# Fitting an antibody to a charged helix and its flanking loops

How does an antibody cover a surface that is both oily and charged? The site on UPF0102 protein HMPREF9474_01904, from Eubacteriales, mixes leucines, tyrosines and arginines along a helix, with glutamates in the adjoining loop. Burying nonpolar atoms is generally favorable, while pulling water away from a charge costs energy.

Every effect on binding described here, like every structure, is a computational prediction rather than a measurement.

Target: MRRSKNKKNNRETGSRHELQAAAFLTDRGYVILEKNYRCRTGEIDLIAKDGGYLVFVEVKFRSSKGSGDPAEAVDAKKKSRIAGAARYYLLTRGYGEETPCRFDVVAVLEDEVRLIQDAFWL

Starting antibody: VH: QVQLVQSGAEVKKPGASVKVSCKGSGYNFARSSHHWVRQAPGQRLEWIGEISYRLGYIKYNQKFKGRVTLTVDISASTAYMELSSLRSEDTAVYYCARLYYNGNGLYLDIWGQGTLVTVSS VL: DVVMTQSPLSLPVTPGEPASISCRSSQSLLDDKGNTALNWYLQKPGQSPQLLIYGVSNRASGVPDRFSGSGSGTDFTLKISRVEAEDVGVYYCMQISEDSSTFGQGTKVEIK

The predicted pose of the binder on its target:
């Protein structure tokens, strides 16, 4: 098994955790619509449907226990970027006011995965 | 049926603040985005900003950043635009408008009647 | 920021004749799904703006079929096949993009 440099290893670790989060959500009945959605105003790790909701998902992880609790609230700057990307997603996909939206967090620490539904404003 | 009704005209002195209200009815206010636009006498329409309660999203025209604040009161189905540190060039009619989404388009479909704000010494 | 430039800025017309208004953007308005949020509004004297055309070419409800929109990328056109007296006012193009919304300068259409 070949190990990359620290920066590349962190990107590949992040990608593994996003795949882990996607699988976790799928097991719970979410339908994954997009992964790693990116636009000029921000990015969203996962976009999914859950029971009629259009769900924008932030995946948070720590590489070790000393890094703090990954379930910590998403800071205001990150929320703003997620909201901007969500806005553009809705605009370009033609989702109207009839579609309820939600922001979820999937927190990953080692092998433990937690889902925090409705983690910030509706 | 679907409508936006704005607060009445205001006269202000330079340096003051103004808060214009925009009450929506006939639609799901909390799931809608609202835009603010102004028009100085004889001038073009000028975009001020956008607020989406559903998304927690607010964007301001850079020209007004730092002087404008957009808010909503969901229980009153009312959007607000507050402009501070008023100058004479802020004299304009201020409009609110609803951003409409459907599978076929994105546009400002319903406009308020406008609120004249006059800034004079 | 996306700059929207209209031409002409003043358009005197004779009733029954066609009219054409150009709108150009400083950058492409085509999004990653192939759509374009380019809209046209009419502001009649003393009134709020009203929607005429959305998404480049779609007429809003109640808008007569003498109004049509076309274009792509950076160049867009509003046409009125036969101008009527109630069509006077200022016409604006407007774009909605991921981080801004902007209007053109307006084109004043008036009876000569």
């Amino acid at each position: 098994m070949r190990r990359s440099k620290n920066k590349k290893n962190n990107r590949e670790t992040g990608s593994r955790h996003e795949l882990q989060a996607a699988a976790f959500l799928t097991d719970r009945g979410y339908v994954i619509l997009e992964k790693n959605y990116r636009c000029r105003t921000g990015e969203i790790d996962l976009i999914a449907k859950d029971g009629g909701y259009l769900v924008f998902v932030e995946v948070k992880f720590r590489s070790s226990k000393g890094s703090g609790d990954p379930a910590e609230a998403v800071d205001a700057k990150k929320k703003s970027r997620i909201a901007g990307a969500a806005r553009y997603y809705l605009l370009t996909r033609g989702y109207g006011e009839e579609t309820p939206c939600r922001f979820d967090v999937v927190a990953v620490l080692e092998d433990e995965v937690r889902l925090i539904q409705d983690a910030f404003w509706l | 049926q679907v409508q936006l009704v704005q607060s009445g005209a205001e006269v202000k002195k330079p340096g003051a603040s103004v808060k214009v209200s925009c009450k929506g009815s006939g639609y799901n206010f909390a799931r809608s985005s609202h835009h603010w636009v102004r028009q100085a006498p004889g001038q073009r329409l000028e975009w001020i900003g956008e607020i989406s309660y559903r998304l927690g999203y607010i964007k301001y025209n850079q020209k007004f950043k730092g002087r404008v604040t957009l808010t909503v009161d969901i229980s009153a189905s009312t959007a607000y635009m507050e402009l501070s540190s008023l100058r004479s060039e802020d004299t304009a009619v201020y409009y609110c408008a609803r951003l409409y989404y459907n599978g076929n388009g994105l546009y400002l479909d319903i406009w308020g009647q406008g609120t004249l704000v006059t800034v004079s010494s | 920021d996306v700059v929207m430039t209209q031409s002409p800025l003043s358009l005197p017309v004779t009733p029954g004749e066609p009219a054409s208004i150009s709108c150009r953007s400083s950058q492409s308005l085509l999004d990653d799904k192939g759509n374009t949020a380019l809209n046209w509004y009419l502001q009649k004297p003393g009134q709020s703006p009203q929607l005429l055309i959305y998404g480049v070419s779609n007429r809003a409800s109640g808008v007569p079929d003498r109004f049509s929109g076309s274009g792509s990328g950076t160049d867009f056109t509003l046409k009125i096949s036969r101008v009527e007296a109630e069509d006077v006012g200022v016409y604006y193009c407007m774009q909605i993009s991921e981080d801004s919304s902007t209007f053109g300068q307006g084109t004043k259409v008036e009876i000569k």

Antibody residues carry the label VH or VL, and numbering runs sequentially along each chain. Each variant is built from the current lead and compared with it.

## The helix and its edges

The first substitution is VH Leu106 to Ile, in CDR-H3. Predicted binding is improved, and this variant becomes the current lead. Both side chains rest against target Leu91. Isoleucine branches closer to the backbone and may fit more snugly, though the contacts do not distinguish the two.

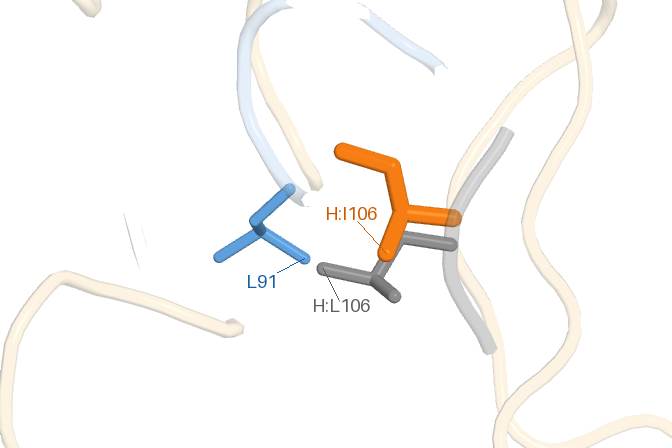
VH Leu106 to Ile beside target Leu91, with the old side chain in gray, the new one in orange and the target in blue. Dashes in these pictures mark polar contacts in a single prediction; the text follows the consensus of the predictions, so the two can differ.

VL Asp31 to Val comes together with VL Glu98 to Ser, and the pair ranks lower. VL Val31 still touches target Thr92. VL Ser98 lies against target Cys39 and Tyr88, but the glutamate's hydrogen bonds to target Arg40 and Arg87 are gone. That loss may matter, although either substitution could be responsible.

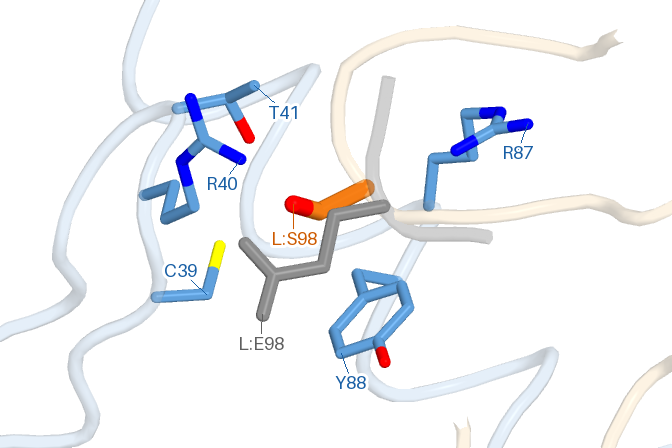
VL Glu98 to Ser among target Cys39, Arg40, Thr41, Arg87 and Tyr88.

With VH Arg54 to Asn and VL Ile96 to Tyr, computed binding goes down sharply. No reliable complex emerges. In the lead, VH Arg54 hydrogen bonds to the backbone of target Gly96 and Thr99, which a shorter asparagine may not reach. VL Ile96 only grazes target Arg87 and Leu91, but a tyrosine could crowd them.

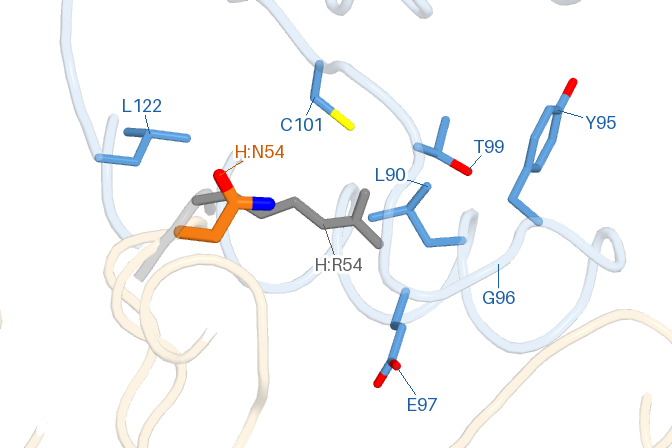
VH Arg54 to Asn near target residues including Gly96, Thr99 and Cys101.

A variant combining VH Ser52 to His and VL Glu98 to Gly scores far below the lead. Its placement on the target is uncertain. VH Ser52 has no stable target contact to lose, whereas VL Glu98 engages target Arg40, Arg87 and Tyr88. Glycine removes that side chain and may loosen CDR-L3, but the histidine could also contribute.

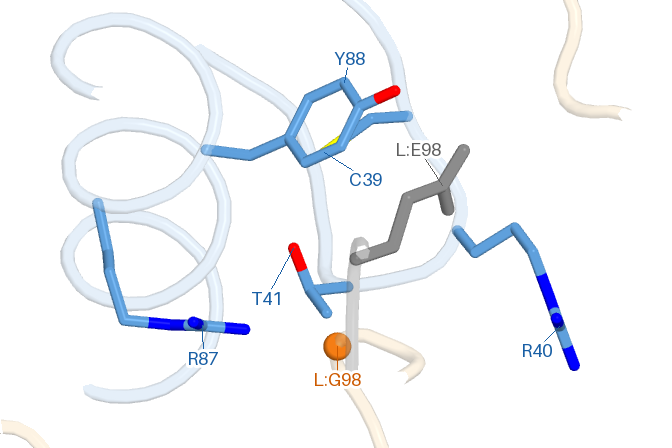
VL Glu98 to Gly with target Cys39, Arg40, Thr41, Arg87 and Tyr88.

## Around the target's arginines and acidic loop

Changing VH Arg31 to Leu and VL Asp32 to Glu reduces predicted binding. Either acid forms a salt bridge with target Arg93. VH Leu31 touches target Glu98, giving up the arginine's contacts with target Glu97 and Pro100, including a hydrogen bond. Leucine may suit this acidic loop poorly, though it is not tested alone.

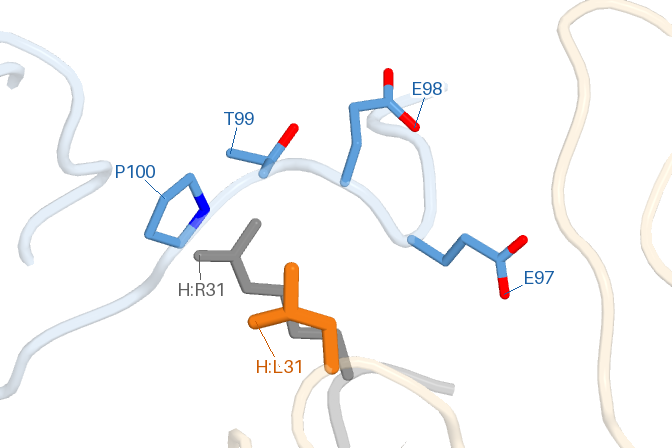
VH Arg31 to Leu alongside target Glu97, Glu98, Thr99 and Pro100.

Next is VL Lys33 to Met, which ranks higher and is carried forward. Both residues lie against target Thr92 and Arg93, but lysine brings a positive charge close to the arginine's own. Methionine probably relieves that repulsion while keeping a long side chain for packing.

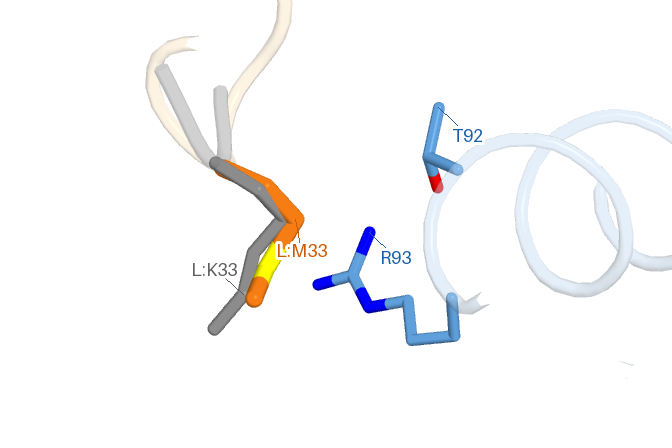
VL Lys33 to Met next to target Thr92 and Arg93.

VH Ser32 to Lys leaves predicted binding essentially unchanged, so the serine stays. Where serine only brushes target Glu97, lysine presses against it and forms a salt bridge with target Glu98. Meanwhile, VH Asn28 and VH Arg31 lose hydrogen bonds to target Glu97, so gains and losses may cancel.

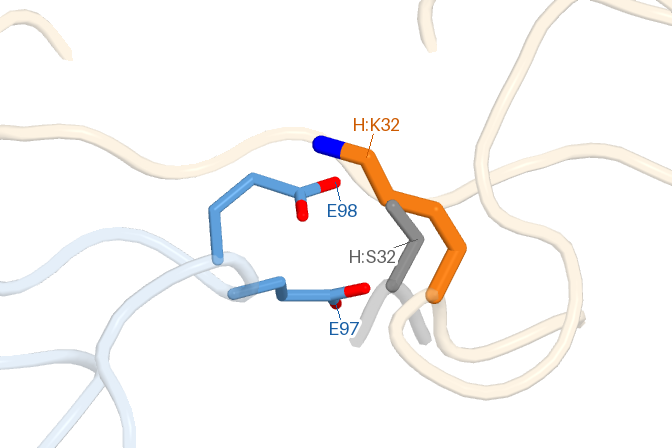
VH Ser32 to Lys with target Glu97 and Glu98.

Taking VL Met33 to Asp sends computed binding far down. Opposite charges might seem a natural pairing beside target Arg93, yet the model finds no dependable arrangement. Aspartate is short and costly to strip of water, and it probably cannot supply the packing on target Thr92 and Arg93 that methionine and lysine both offer.

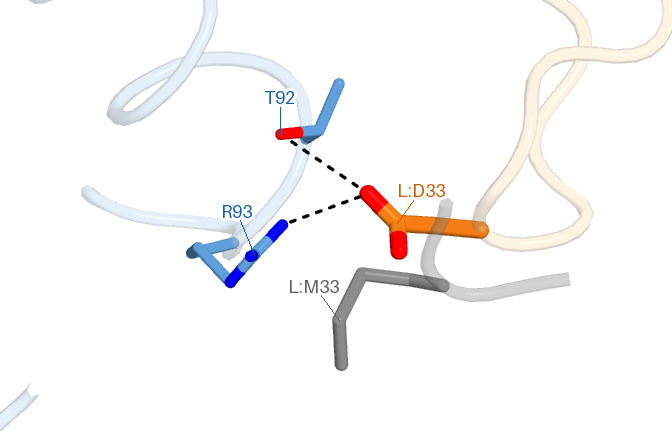
VL Met33 to Asp beside target Thr92 and Arg93.

VL Ser101 to Lys, in CDR-L3, ranks much lower. The serine makes no lasting target contact, while the lysine puts a positive charge near target Arg87. Repulsion is the likely cause, especially as that arginine also forms a salt bridge with VH Glu50 and hydrogen bonds to the CDR-L3 backbone.

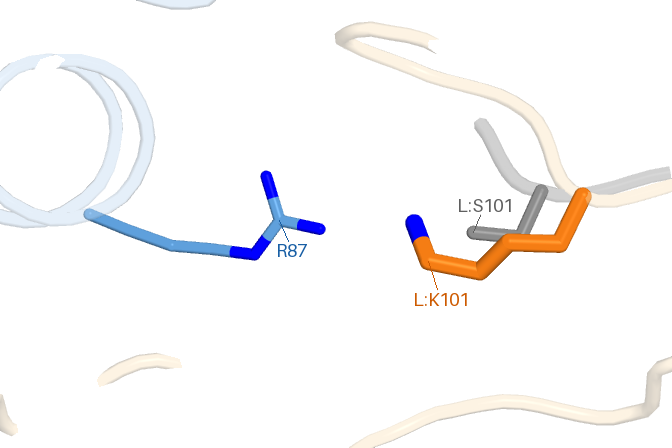
VL Ser101 to Lys near target Arg87.

Together, VH Arg31 to Gly and VH Tyr53 to His score about level with the lead, and neither is kept. Glycine gives up the hydrogen bond to target Glu97 and the contact with target Pro100, while neither ring at VH position 53 engages the target steadily. VH Asn28 rearranges its contacts with the acidic loop and may compensate, so the arginine's contacts appear replaceable.

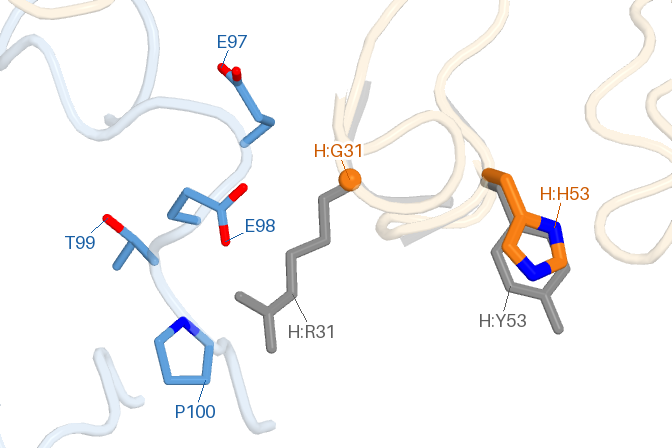
VH Arg31 to Gly and VH Tyr53 to His, with target Glu97 through Pro100.

## Along the helix face

VL Asp31 to Val, now on its own, greatly reduces predicted binding. Both residues touch target Thr92, and the contacts do not explain the drop. Aspartate may support the shape of CDR-L1 or favor the positive surroundings of target Arg93. The earlier pair containing this substitution loses less against its own lead, so context seems to matter.

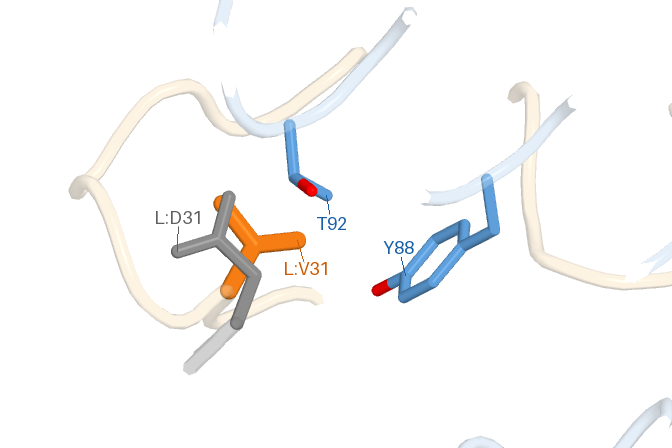
VL Asp31 to Val by target Tyr88 and Thr92.

When VH Ser52 to Phe is paired with VH Asn104 to Asp, computed binding goes up, and both join the current lead. Unlike the serine, the phenylalanine settles against target Arg87, and aromatic rings often pair well with arginine's flat, charged tip. VH position 104 has no consistent target contact before or after, though VH Ser32 and VH Asn102 gain hydrogen bonds to target Glu97. The credit cannot be assigned to either substitution alone.

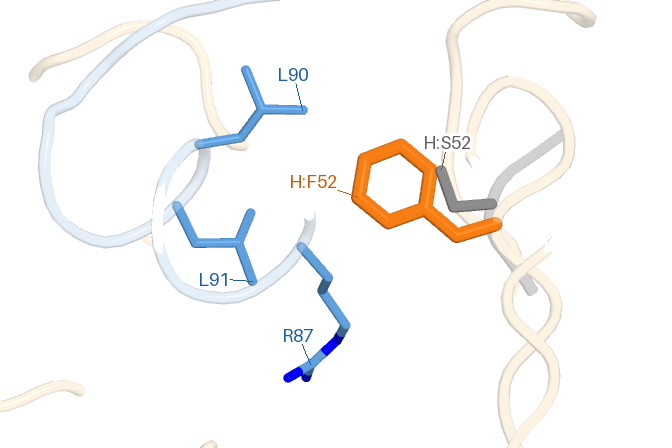
VH Ser52 to Phe with target Arg87, Leu90 and Leu91.

VH Arg31 to Pro, combined with VH Ile106 to Leu, scores far below this lead. The complex cannot be modelled with confidence. Proline removes the side chain that meets target Glu97 and may distort CDR-H1, while leucine undoes the earlier favorable change beside target Leu91.

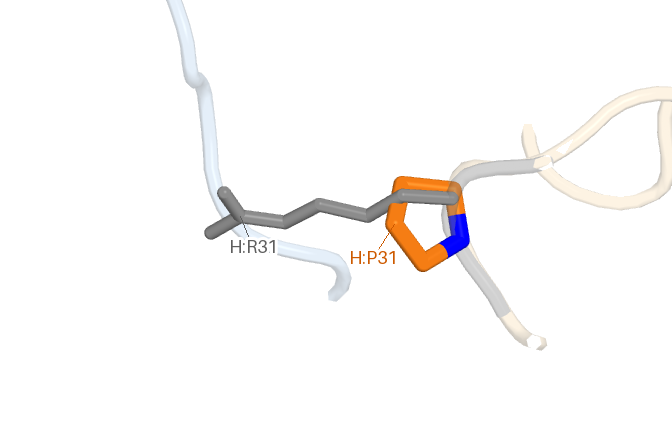
VH Arg31 to Pro, with the old binder laid onto the new pose and no target residue close enough to draw.

## The rim of the interface

For VH Tyr53 to Asn, predicted binding is about the same, and the lead stands. Tyrosine only skims target Leu122, and asparagine finds no regular partner, suggesting that this position contributes little.

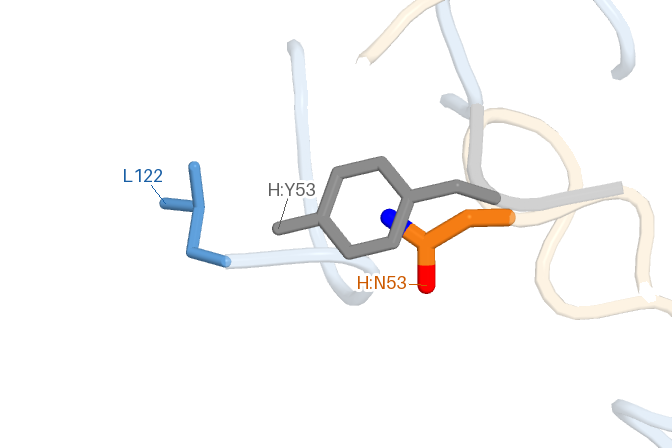
VH Tyr53 to Asn near target Leu122.

VL Asp32 to Glu alone ranks alongside the lead and is not adopted. Glutamate keeps the salt bridge with target Arg93, hydrogen bonds to target Tyr37 and touches target Tyr88. The cost of ordering a longer side chain may offset these additions. This result also points toward VH Leu31 as the liability in the earlier pairing, although the lead has since changed.

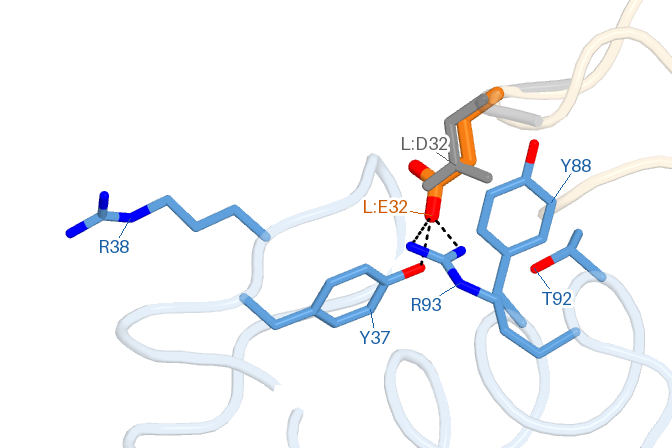
VL Asp32 to Glu among target Tyr37, Arg38, Tyr88, Thr92 and Arg93.

## The whole interface

The best design carries VH Ser52 to Phe, VH Asn104 to Asp, VH Leu106 to Ile and VL Lys33 to Met. It ranks far above the start, and its interface is predicted with confidence.

Best design: VH: QVQLVQSGAEVKKPGASVKVSCKGSGYNFARSSHHWVRQAPGQRLEWIGEIFYRLGYIKYNQKFKGRVTLTVDISASTAYMELSSLRSEDTAVYYCARLYYNGDGIYLDIWGQGTLVTVSS VL: DVVMTQSPLSLPVTPGEPASISCRSSQSLLDDMGNTALNWYLQKPGQSPQLLIYGVSNRASGVPDRFSGSGSGTDFTLKISRVEAEDVGVYYCMQISEDSSTFGQGTKVEIK

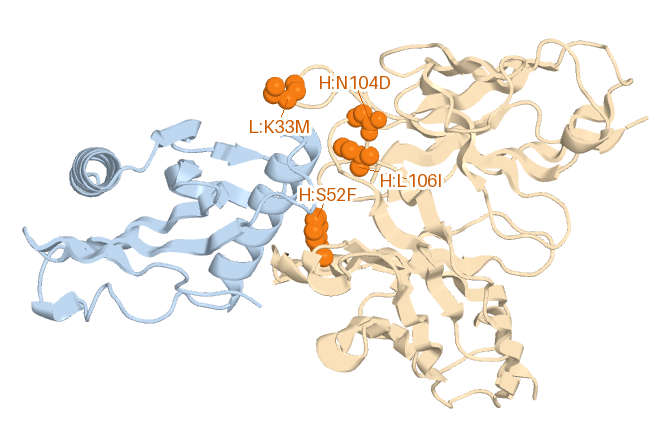
The final complex, with the target in pale blue, the binder in pale orange and side chains that differ from the start as orange spheres.

The predictions favor surrounding target Arg87 with an acid at VH Glu50, nonpolar and aromatic surfaces at VH Phe52, Leu55 and Tyr57, and hydrogen bonds from the CDR-L3 backbone. Target Leu91 takes a hydrophobic cover from VH Leu99, Tyr101 and Ile106. Near target Thr92 and Arg93, the preferred combination is acids at VL positions 31 and 32 with a long, neutral side chain at VL position 33.

On the flanks, VH Arg54 reaches the target's loop backbone, while VL Glu98 and Asp99 hold target Arg40. These look worth keeping, although the first two are changed only in pairs and the third is untested. VH positions 32 and 53 tolerate the changes tried. The predictions argue against lysine beside target Arg87 or Arg93, valine at VL position 31, a short acid at VL position 33 and, less certainly, leucine or proline at VH position 31.